Client: The target is a YxcD family protein from Alicyclobacillus: MFGRNRRDFELSEPDIADACCDFIANRLGCMPQDVLVQLTFSDEDGFGAEITVRGIREKPMQQLDLIDAIQEYVADRDRFRGGDSGVTHVELQFAEHRGVYAIVQFL

The starting antibody Fv is: VH: EVQLVESGGGLMRPGGSLKLSCAASGFTFSRDNMSWVRQTPEKRLEWVAYIMHNGRVTYYADTEKGRFTISRDNAKNTLYLQLSSLKIEDTAMYYCVRGIPTPFQPSYWGQGTSVTVSS VL: DIKMTQSPSSMYASLGERVTFTCKASQDIQGRLSWFQQRPGKSPKTLIYRANELEDGVPSRFSGSGSGQDYSLTISSLEYEDMGVYFCLQDYLFPWTFGGGTKLELK

Folding the sequences together gives this model.
């Protein structure tokens, strides 16, 4: 299933939301706790997130934004140690009672 | 106004070393991911290196070379590229680049600093 | 590494003409493609990101399209200031790679 230098793991919806908070905070110049994230999925639009910063609705995140946020989040954190390079492939998934989650593979 | 000003280029011989600098202003440098991109005399663009906003993650176009090191000093709003074991094919204009474009953050390119490697 | 192929290497067009540039990736890059313009003597400038999103301040005569491996940049009506070289870039996998560029010259 996996190569010797790869492993898969999953990020839960709370982890993805945290990744999005960090991503938005860094780019908009606020604190992660100022950012509210509501992950979304639909057949028409795919994966995304509604973003609110200090009560103000911001431009929503699209699927590529979520993937960027997850990649940065995982690359920067020791608890995901097990990959060699920090380079990842990310697949977003949806399950009715899990919500949105991600499968992450170190390359 | 966002400004990226590269410096430190020059004329070098093969095997030499050179450290390029990029002074950033007009934005919060410590929040932005940065890259070095070079343009060869044949006008080809080559991505060289990437560094995350906190300096903890770096990527290189050719990790087998081990000749280039990207770094940043967020207190000084400065990005660096250490070039070592220079080769003639490293001759290029070196650009400091802010990020990859996203809807949340536009990219910016500096004016470049020239590196010439010749015998 | 992902190879990006731009052809032709140069083209000639008249003012007011519709011009289309192409860029082909050696594998699916999932829309992670940017277009850059380099006017004579200047540094590159971002036009399009994520295949079809226009960078702020770029004239609306520019548009991007494509998916998978095949991408296009279109100038709906060529203006004198559009002279220069046009590059594509993929940011799907490290190392990020540019196409060889297409030079646009006015007749």

Consultant: The structures and changes in binding discussed here are all predictions, not measurements.

Client: With H: and L: marking the antibody's heavy and light chains, each numbered sequentially, the first mutation is H:N54->I. The asparagine hydrogen-bonds to the target's D76. What happens?

Consultant: The modelled interaction gets much weaker, and no reliable binding arrangement emerges. Isoleucine cannot supply that hydrogen bond, and probably leaves the carboxylate facing a greasy surface.

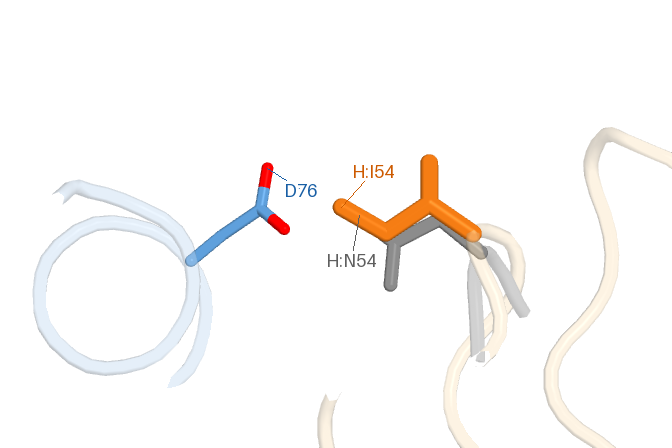
H:N54->I beside D76, with the old side chain gray, the new one orange and target residues blue. In every panel, a dashed line is a polar contact in that particular model; the text follows the consensus of the predictions, so the two can differ.

Client: What about H:D32->S, in CDR-H1? The aspartate has no lasting contact with the target.

Consultant: It is predicted to stabilize the complex and becomes the reference. Serine makes no lasting contact either, so any explanation is indirect: perhaps shedding a negative charge suits this acidic site.

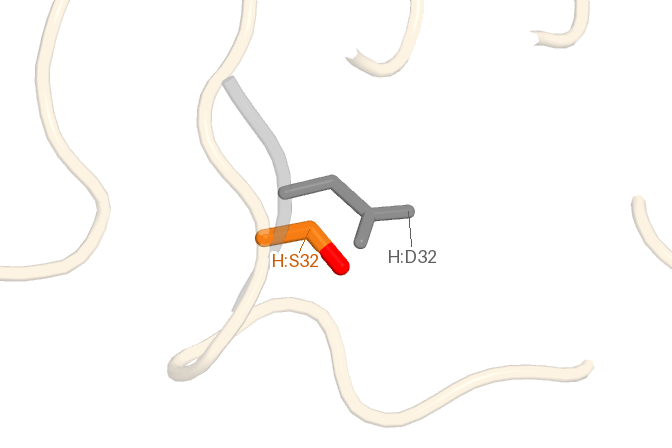
H:D32->S, with no target residue near enough to draw.

Client: Next come H:Y59->F, H:F104->L and L:L93->Y. On the target, H:Y59 lies against S85 and G86, L:L93 against L107, and H:F104 among F23, I24, R27, K59 and M61.

Consultant: This mutant is predicted to destabilize the complex severely. H:F59 meets G86 and V87, and L:Y93 meets H89, but H:L104 reaches only F23 and R27. An underfilled pocket is a plausible cause, though the mutations cannot be separated.

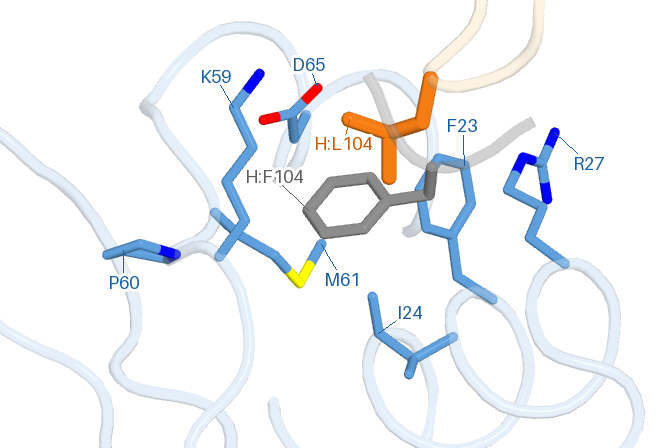
H:F104->L among F23, I24, R27, K59 and M61.

Client: And H:F104->V with L:Y92->L and L:F94->Y? Those light-chain residues only graze the target's H89 and V87, respectively.

Consultant: The modelled interaction gets far weaker, with no dependable placement. Valine is probably too short to replace the ring in CDR-H3, although the CDR-L3 mutations may contribute.

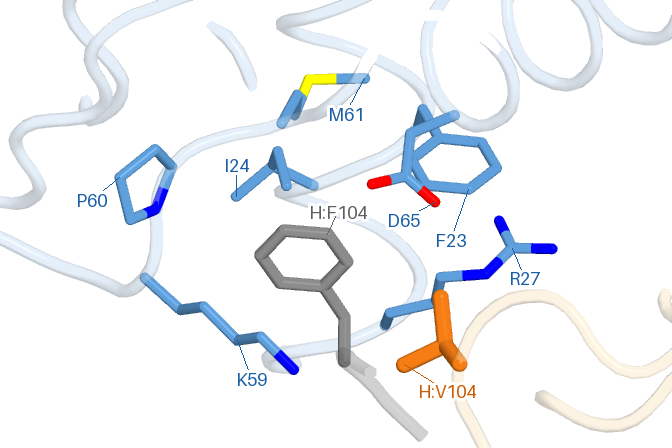
H:F104->V with F23, I24, R27, K59 and M61.

Client: Take H:V57->Q, H:T102->V and L:R50->T. H:V57 rests on the target's A75, H:T102 brushes R27, and L:R50 lies on L64 while forming salt bridges with D65 and D68.

Consultant: Together they are predicted to destabilize the complex greatly, leaving its geometry uncertain. I suspect the lost arginine most, since threonine has neither its reach nor its charge.

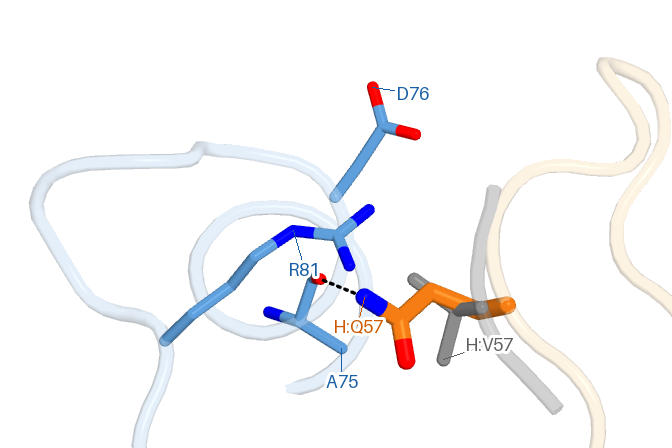
H:V57->Q near A75, D76 and R81.

Client: How about H:N33->M, H:M52->G and H:F104->Q? H:N33 hydrogen-bonds to the target's E72, H:M52 lies across E72 and D76, and H:F104 occupies its pocket.

Consultant: No convincing complex forms, and the modelled interaction gets much weaker. A polar partner, a packing side chain and an aromatic ring vanish at once, and any could be responsible.

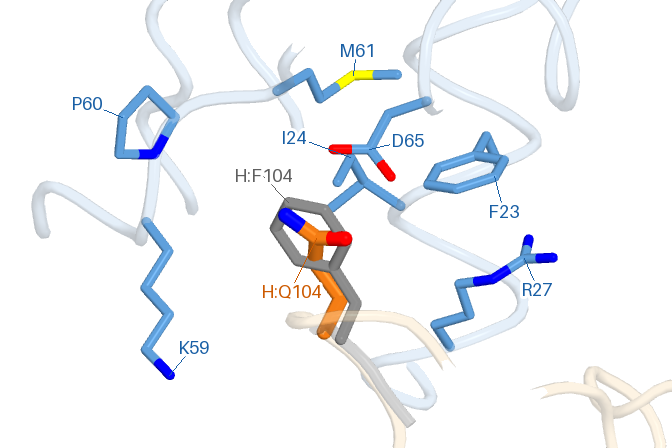
H:F104->Q amid F23, I24, R27, K59 and M61.

Client: Consider H:Y50->F and L:Q30->M. The tyrosine just reaches the target's E72, and the glutamine skims L64 and H89.

Consultant: The modelled interaction is essentially unchanged, so the reference stays. H:F50 has no persistent contact and L:M30 only brushes L64. These marginal contacts seem to contribute little.

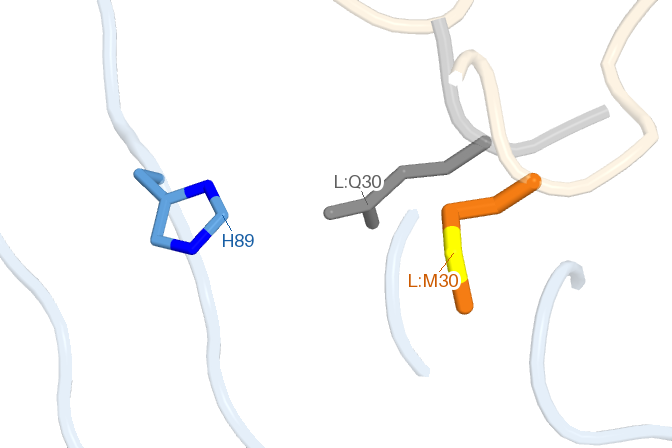
L:Q30->M near H89.

Client: What does L:R32->M do? This CDR-L1 arginine leans on the target's L64 and forms a salt bridge with D68.

Consultant: It is predicted to destabilize the complex sharply. Methionine keeps the L64 contact but loses the salt bridge; the antibody shifts, and H:R31 loses contacts with A25 and N26. The charge probably helps hold the whole binder in position.

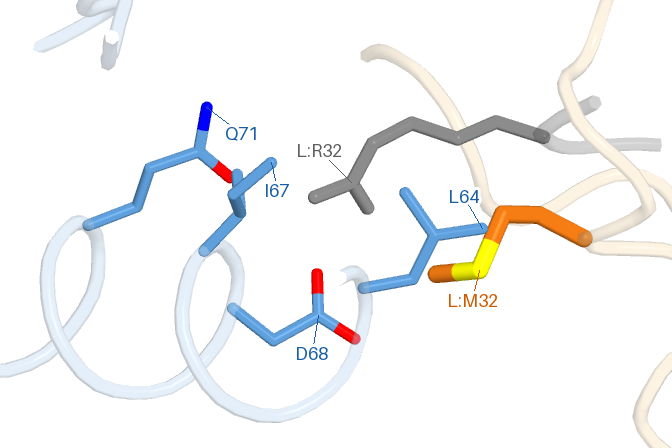
L:R32->M beside L64, I67, D68 and Q71.

Client: Now H:P103->S with L:Y92->K. The proline sits against the target's K59, and the tyrosine scarcely meets H89.

Consultant: The modelled interaction gets stronger, making this the reference. H:S103 hydrogen-bonds to R27 through both backbone and side chain, while H:Y59 gains contact with V87. L:K92 has no settled partner. Serine's polarity is a likely benefit, but the lysine's charge could also help.

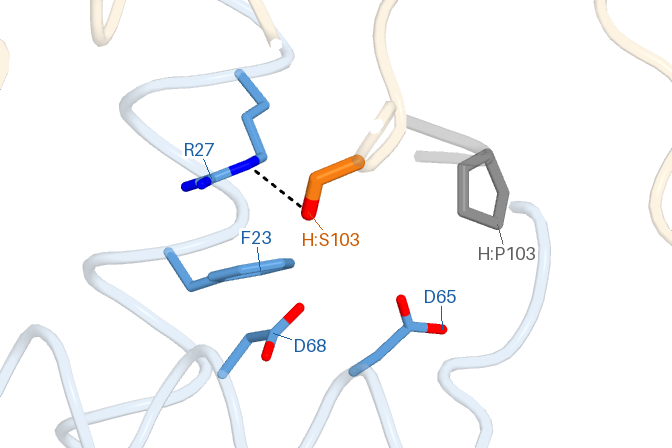
H:P103->S near F23, R27, D65 and D68, with the old binder laid onto the new pose.

Client: And H:R31->K? The arginine lies along the target's N26 and G29, hydrogen-bonding to the backbone of A25 and C30.

Consultant: That is predicted to destabilize the complex. Lysine keeps the packing and the C30 bond but loses A25. Arginine's broader head may bridge backbone carbonyls better.

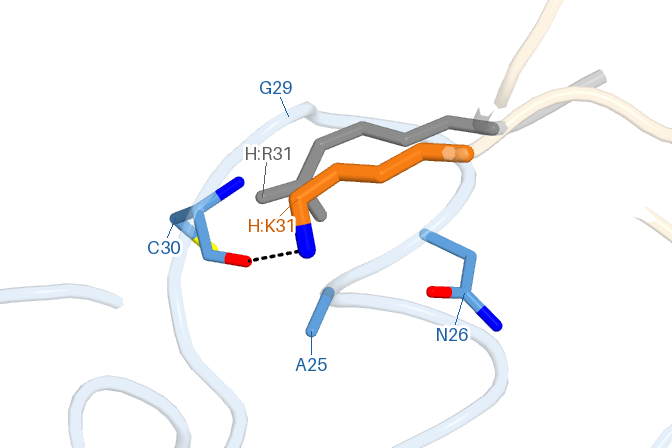
H:R31->K with A25, N26, G29 and C30.

Client: Suppose we combine H:R56->K, H:F104->G and L:R50->S. H:R56 pairs with the target's D76, L:R50 with D65 and D68, and H:F104 fills its pocket, also touching D65.

Consultant: The modelled interaction gets far weaker, without a trustworthy structure. Lysine preserves a charge, but glycine and serine strip away a ring and salt bridges, which probably matters more.

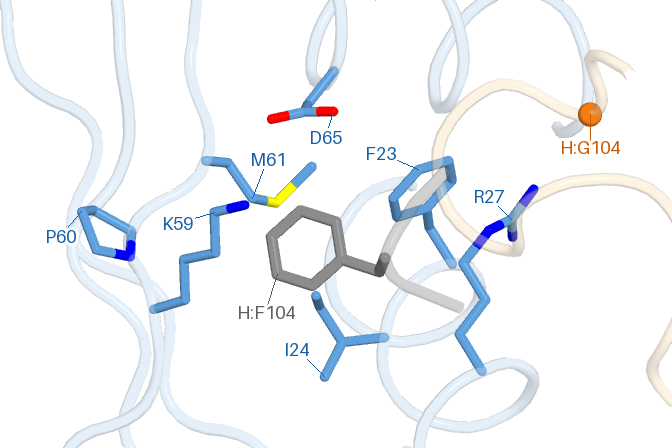
H:F104->G near F23, I24, R27, K59 and M61, with the mutant laid onto the earlier pose.

Client: What about H:F104->Y alone, in that pocket?

Consultant: It is predicted to leave stability about the same, and is not kept. Tyrosine retains most of the packing, trades D65 for L28 and hydrogen-bonds with K59, while H:S103 gains a bond to D68. The pocket apparently accepts either ring.

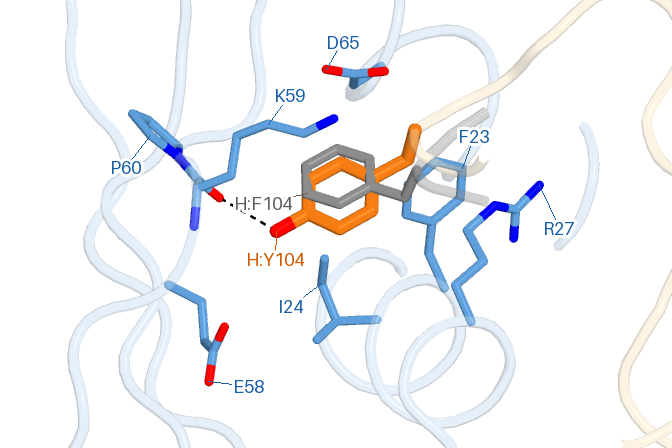
H:F104->Y among F23, I24, R27, K59 and P60.

Client: Next are H:H53->T, H:S103->W and L:R50->S. The histidine packs against and hydrogen-bonds to the target's N26, the serine bonds to R27, and the arginine pairs with D65 and D68.

Consultant: A large destabilization of the complex is predicted, with no clear binding mode. Tryptophan may crowd a polar spot, but losing the histidine or arginine could equally explain it.

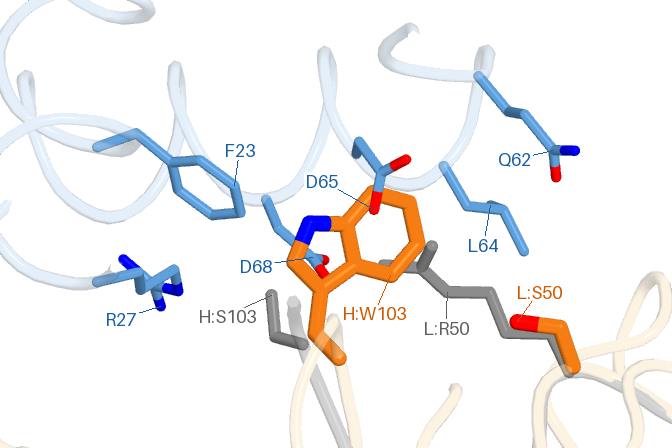
H:S103->W and L:R50->S near R27, L64, D65 and D68, with the mutant laid onto the earlier pose.

Client: How do H:Y50->G, L:R32->M and L:F94->Y fare? The original residues graze the target's E72, pair with D68 and rest on V87, respectively.

Consultant: The modelled interaction gets much weaker, and the antibody cannot be placed reliably. L:R32->M is very damaging alone, so this says little about its companions.

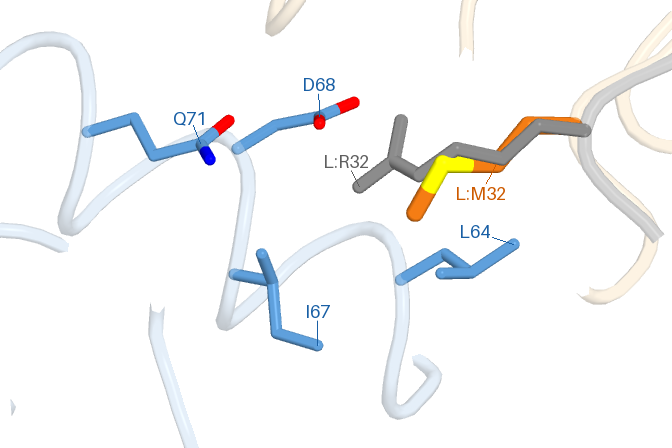
L:R32->M near L64 and D68, with the mutant laid onto the earlier pose.

Client: Then H:G99->A, H:T102->D and H:F104->Y? The glycine and threonine have no regular target contact, while the phenylalanine sits in its pocket.

Consultant: These are predicted to stabilize the complex, and the mutant becomes the reference. H:D102 forms a salt bridge with R27, H:Y104 hydrogen-bonds to the backbone of K59 and P60, and H:A99 has no steady contact. H:S103 now bonds to K59 and D65, and L:K92 to H89, though H:R31 loses its backbone bonds. Since tyrosine alone is neutral, the salt bridge is an attractive but unproven explanation.

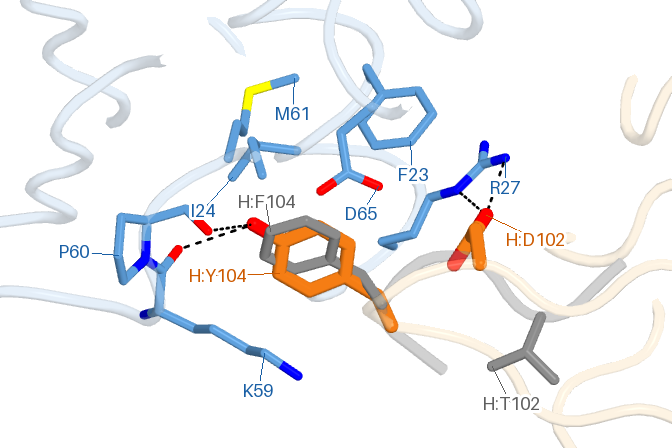
H:F104->Y and H:T102->D with F23, R27, K59, P60 and D65.

Client: What of H:N54->K with H:R56->I? Both engage the target's D76, by a hydrogen bond and a salt bridge.

Consultant: The modelled interaction gets far weaker and no credible arrangement remains. Lysine seemingly cannot make up for the lost pair, suggesting that geometry matters here as well as charge.

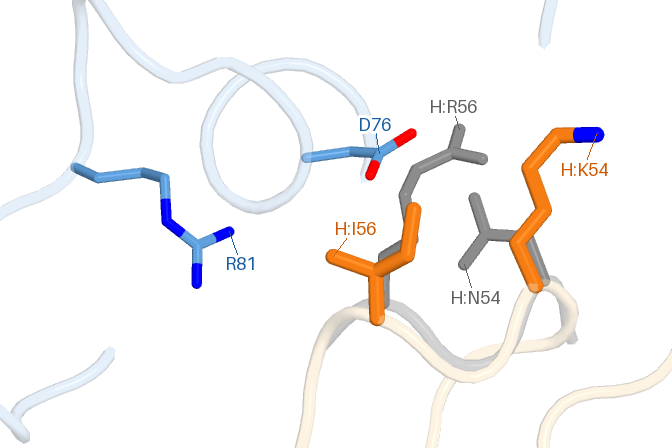
H:R56->I and H:N54->K near D76 and R81, with the mutant laid onto the earlier pose.

Client: And H:S103->E with L:Q30->E? The serine hydrogen-bonds to the target's K59 and D65, and the glutamine brushes H89.

Consultant: The pair is predicted to destabilize the complex, so the reference stands. H:E103 gains a salt bridge with K59 but loses the serine's hydrogen bonds, and L:E30 only skims L64 and H89. H:D102 ends up near D68, and L:K92 lets go of H89. Extra negative charge by an acidic patch probably outweighs the gain.

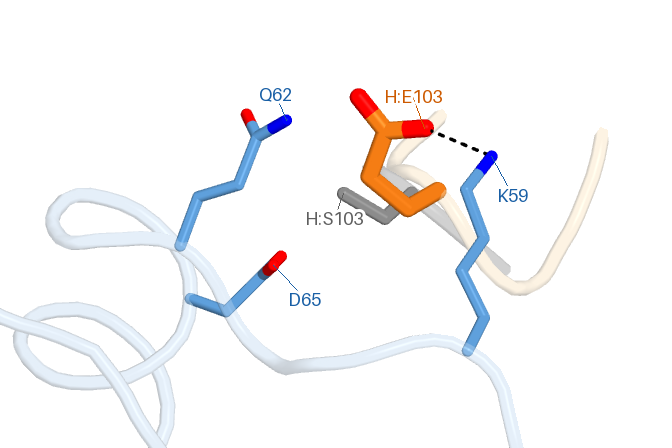
H:S103->E beside K59, Q62 and D65.

Client: Which design is best overall?

Consultant: The one carrying H:D32->S, H:G99->A, H:T102->D, H:P103->S, H:F104->Y and L:Y92->K. Its modelled interaction is far stronger than the starting antibody's, with a confidently predicted interface.

Its sequence is: VH: EVQLVESGGGLMRPGGSLKLSCAASGFTFSRSNMSWVRQTPEKRLEWVAYIMHNGRVTYYADTEKGRFTISRDNAKNTLYLQLSSLKIEDTAMYYCVRAIPDSYQPSYWGQGTSVTVSS VL: DIKMTQSPSSMYASLGERVTFTCKASQDIQGRLSWFQQRPGKSPKTLIYRANELEDGVPSRFSGSGSGQDYSLTISSLEYEDMGVYFCLQDKLFPWTFGGGTKLELK

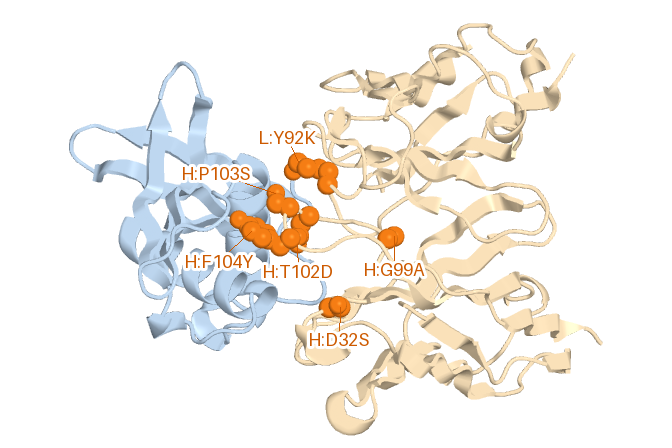
The final complex, with the target pale blue, the binder pale orange and side chains that differ from the start as orange spheres.

Client: So what does this target want from a binder?

Consultant: The predictions favor positive and polar partners along its acidic helix: arginines at L:32 and L:50 for D65 and D68, H:N33 for E72, and H:N54 with H:R56 for D76. They favor phenylalanine or tyrosine at H:104, packed among F23, I24, R27, K59 and M61, flanked by a small polar H:S103 and an acidic H:D102 facing R27. Around N26, they favor keeping H:H53, and arginine over lysine at H:31.

Single mutations support H:N54, L:R32 and H:R31 most directly; the rest leans on combined mutants and modelled contacts. The predictions argue against uncharged replacements for those arginines, hydrophobic residues in place of D76's partners, a smaller side chain at H:104, and further acidic residues near D65 and D68.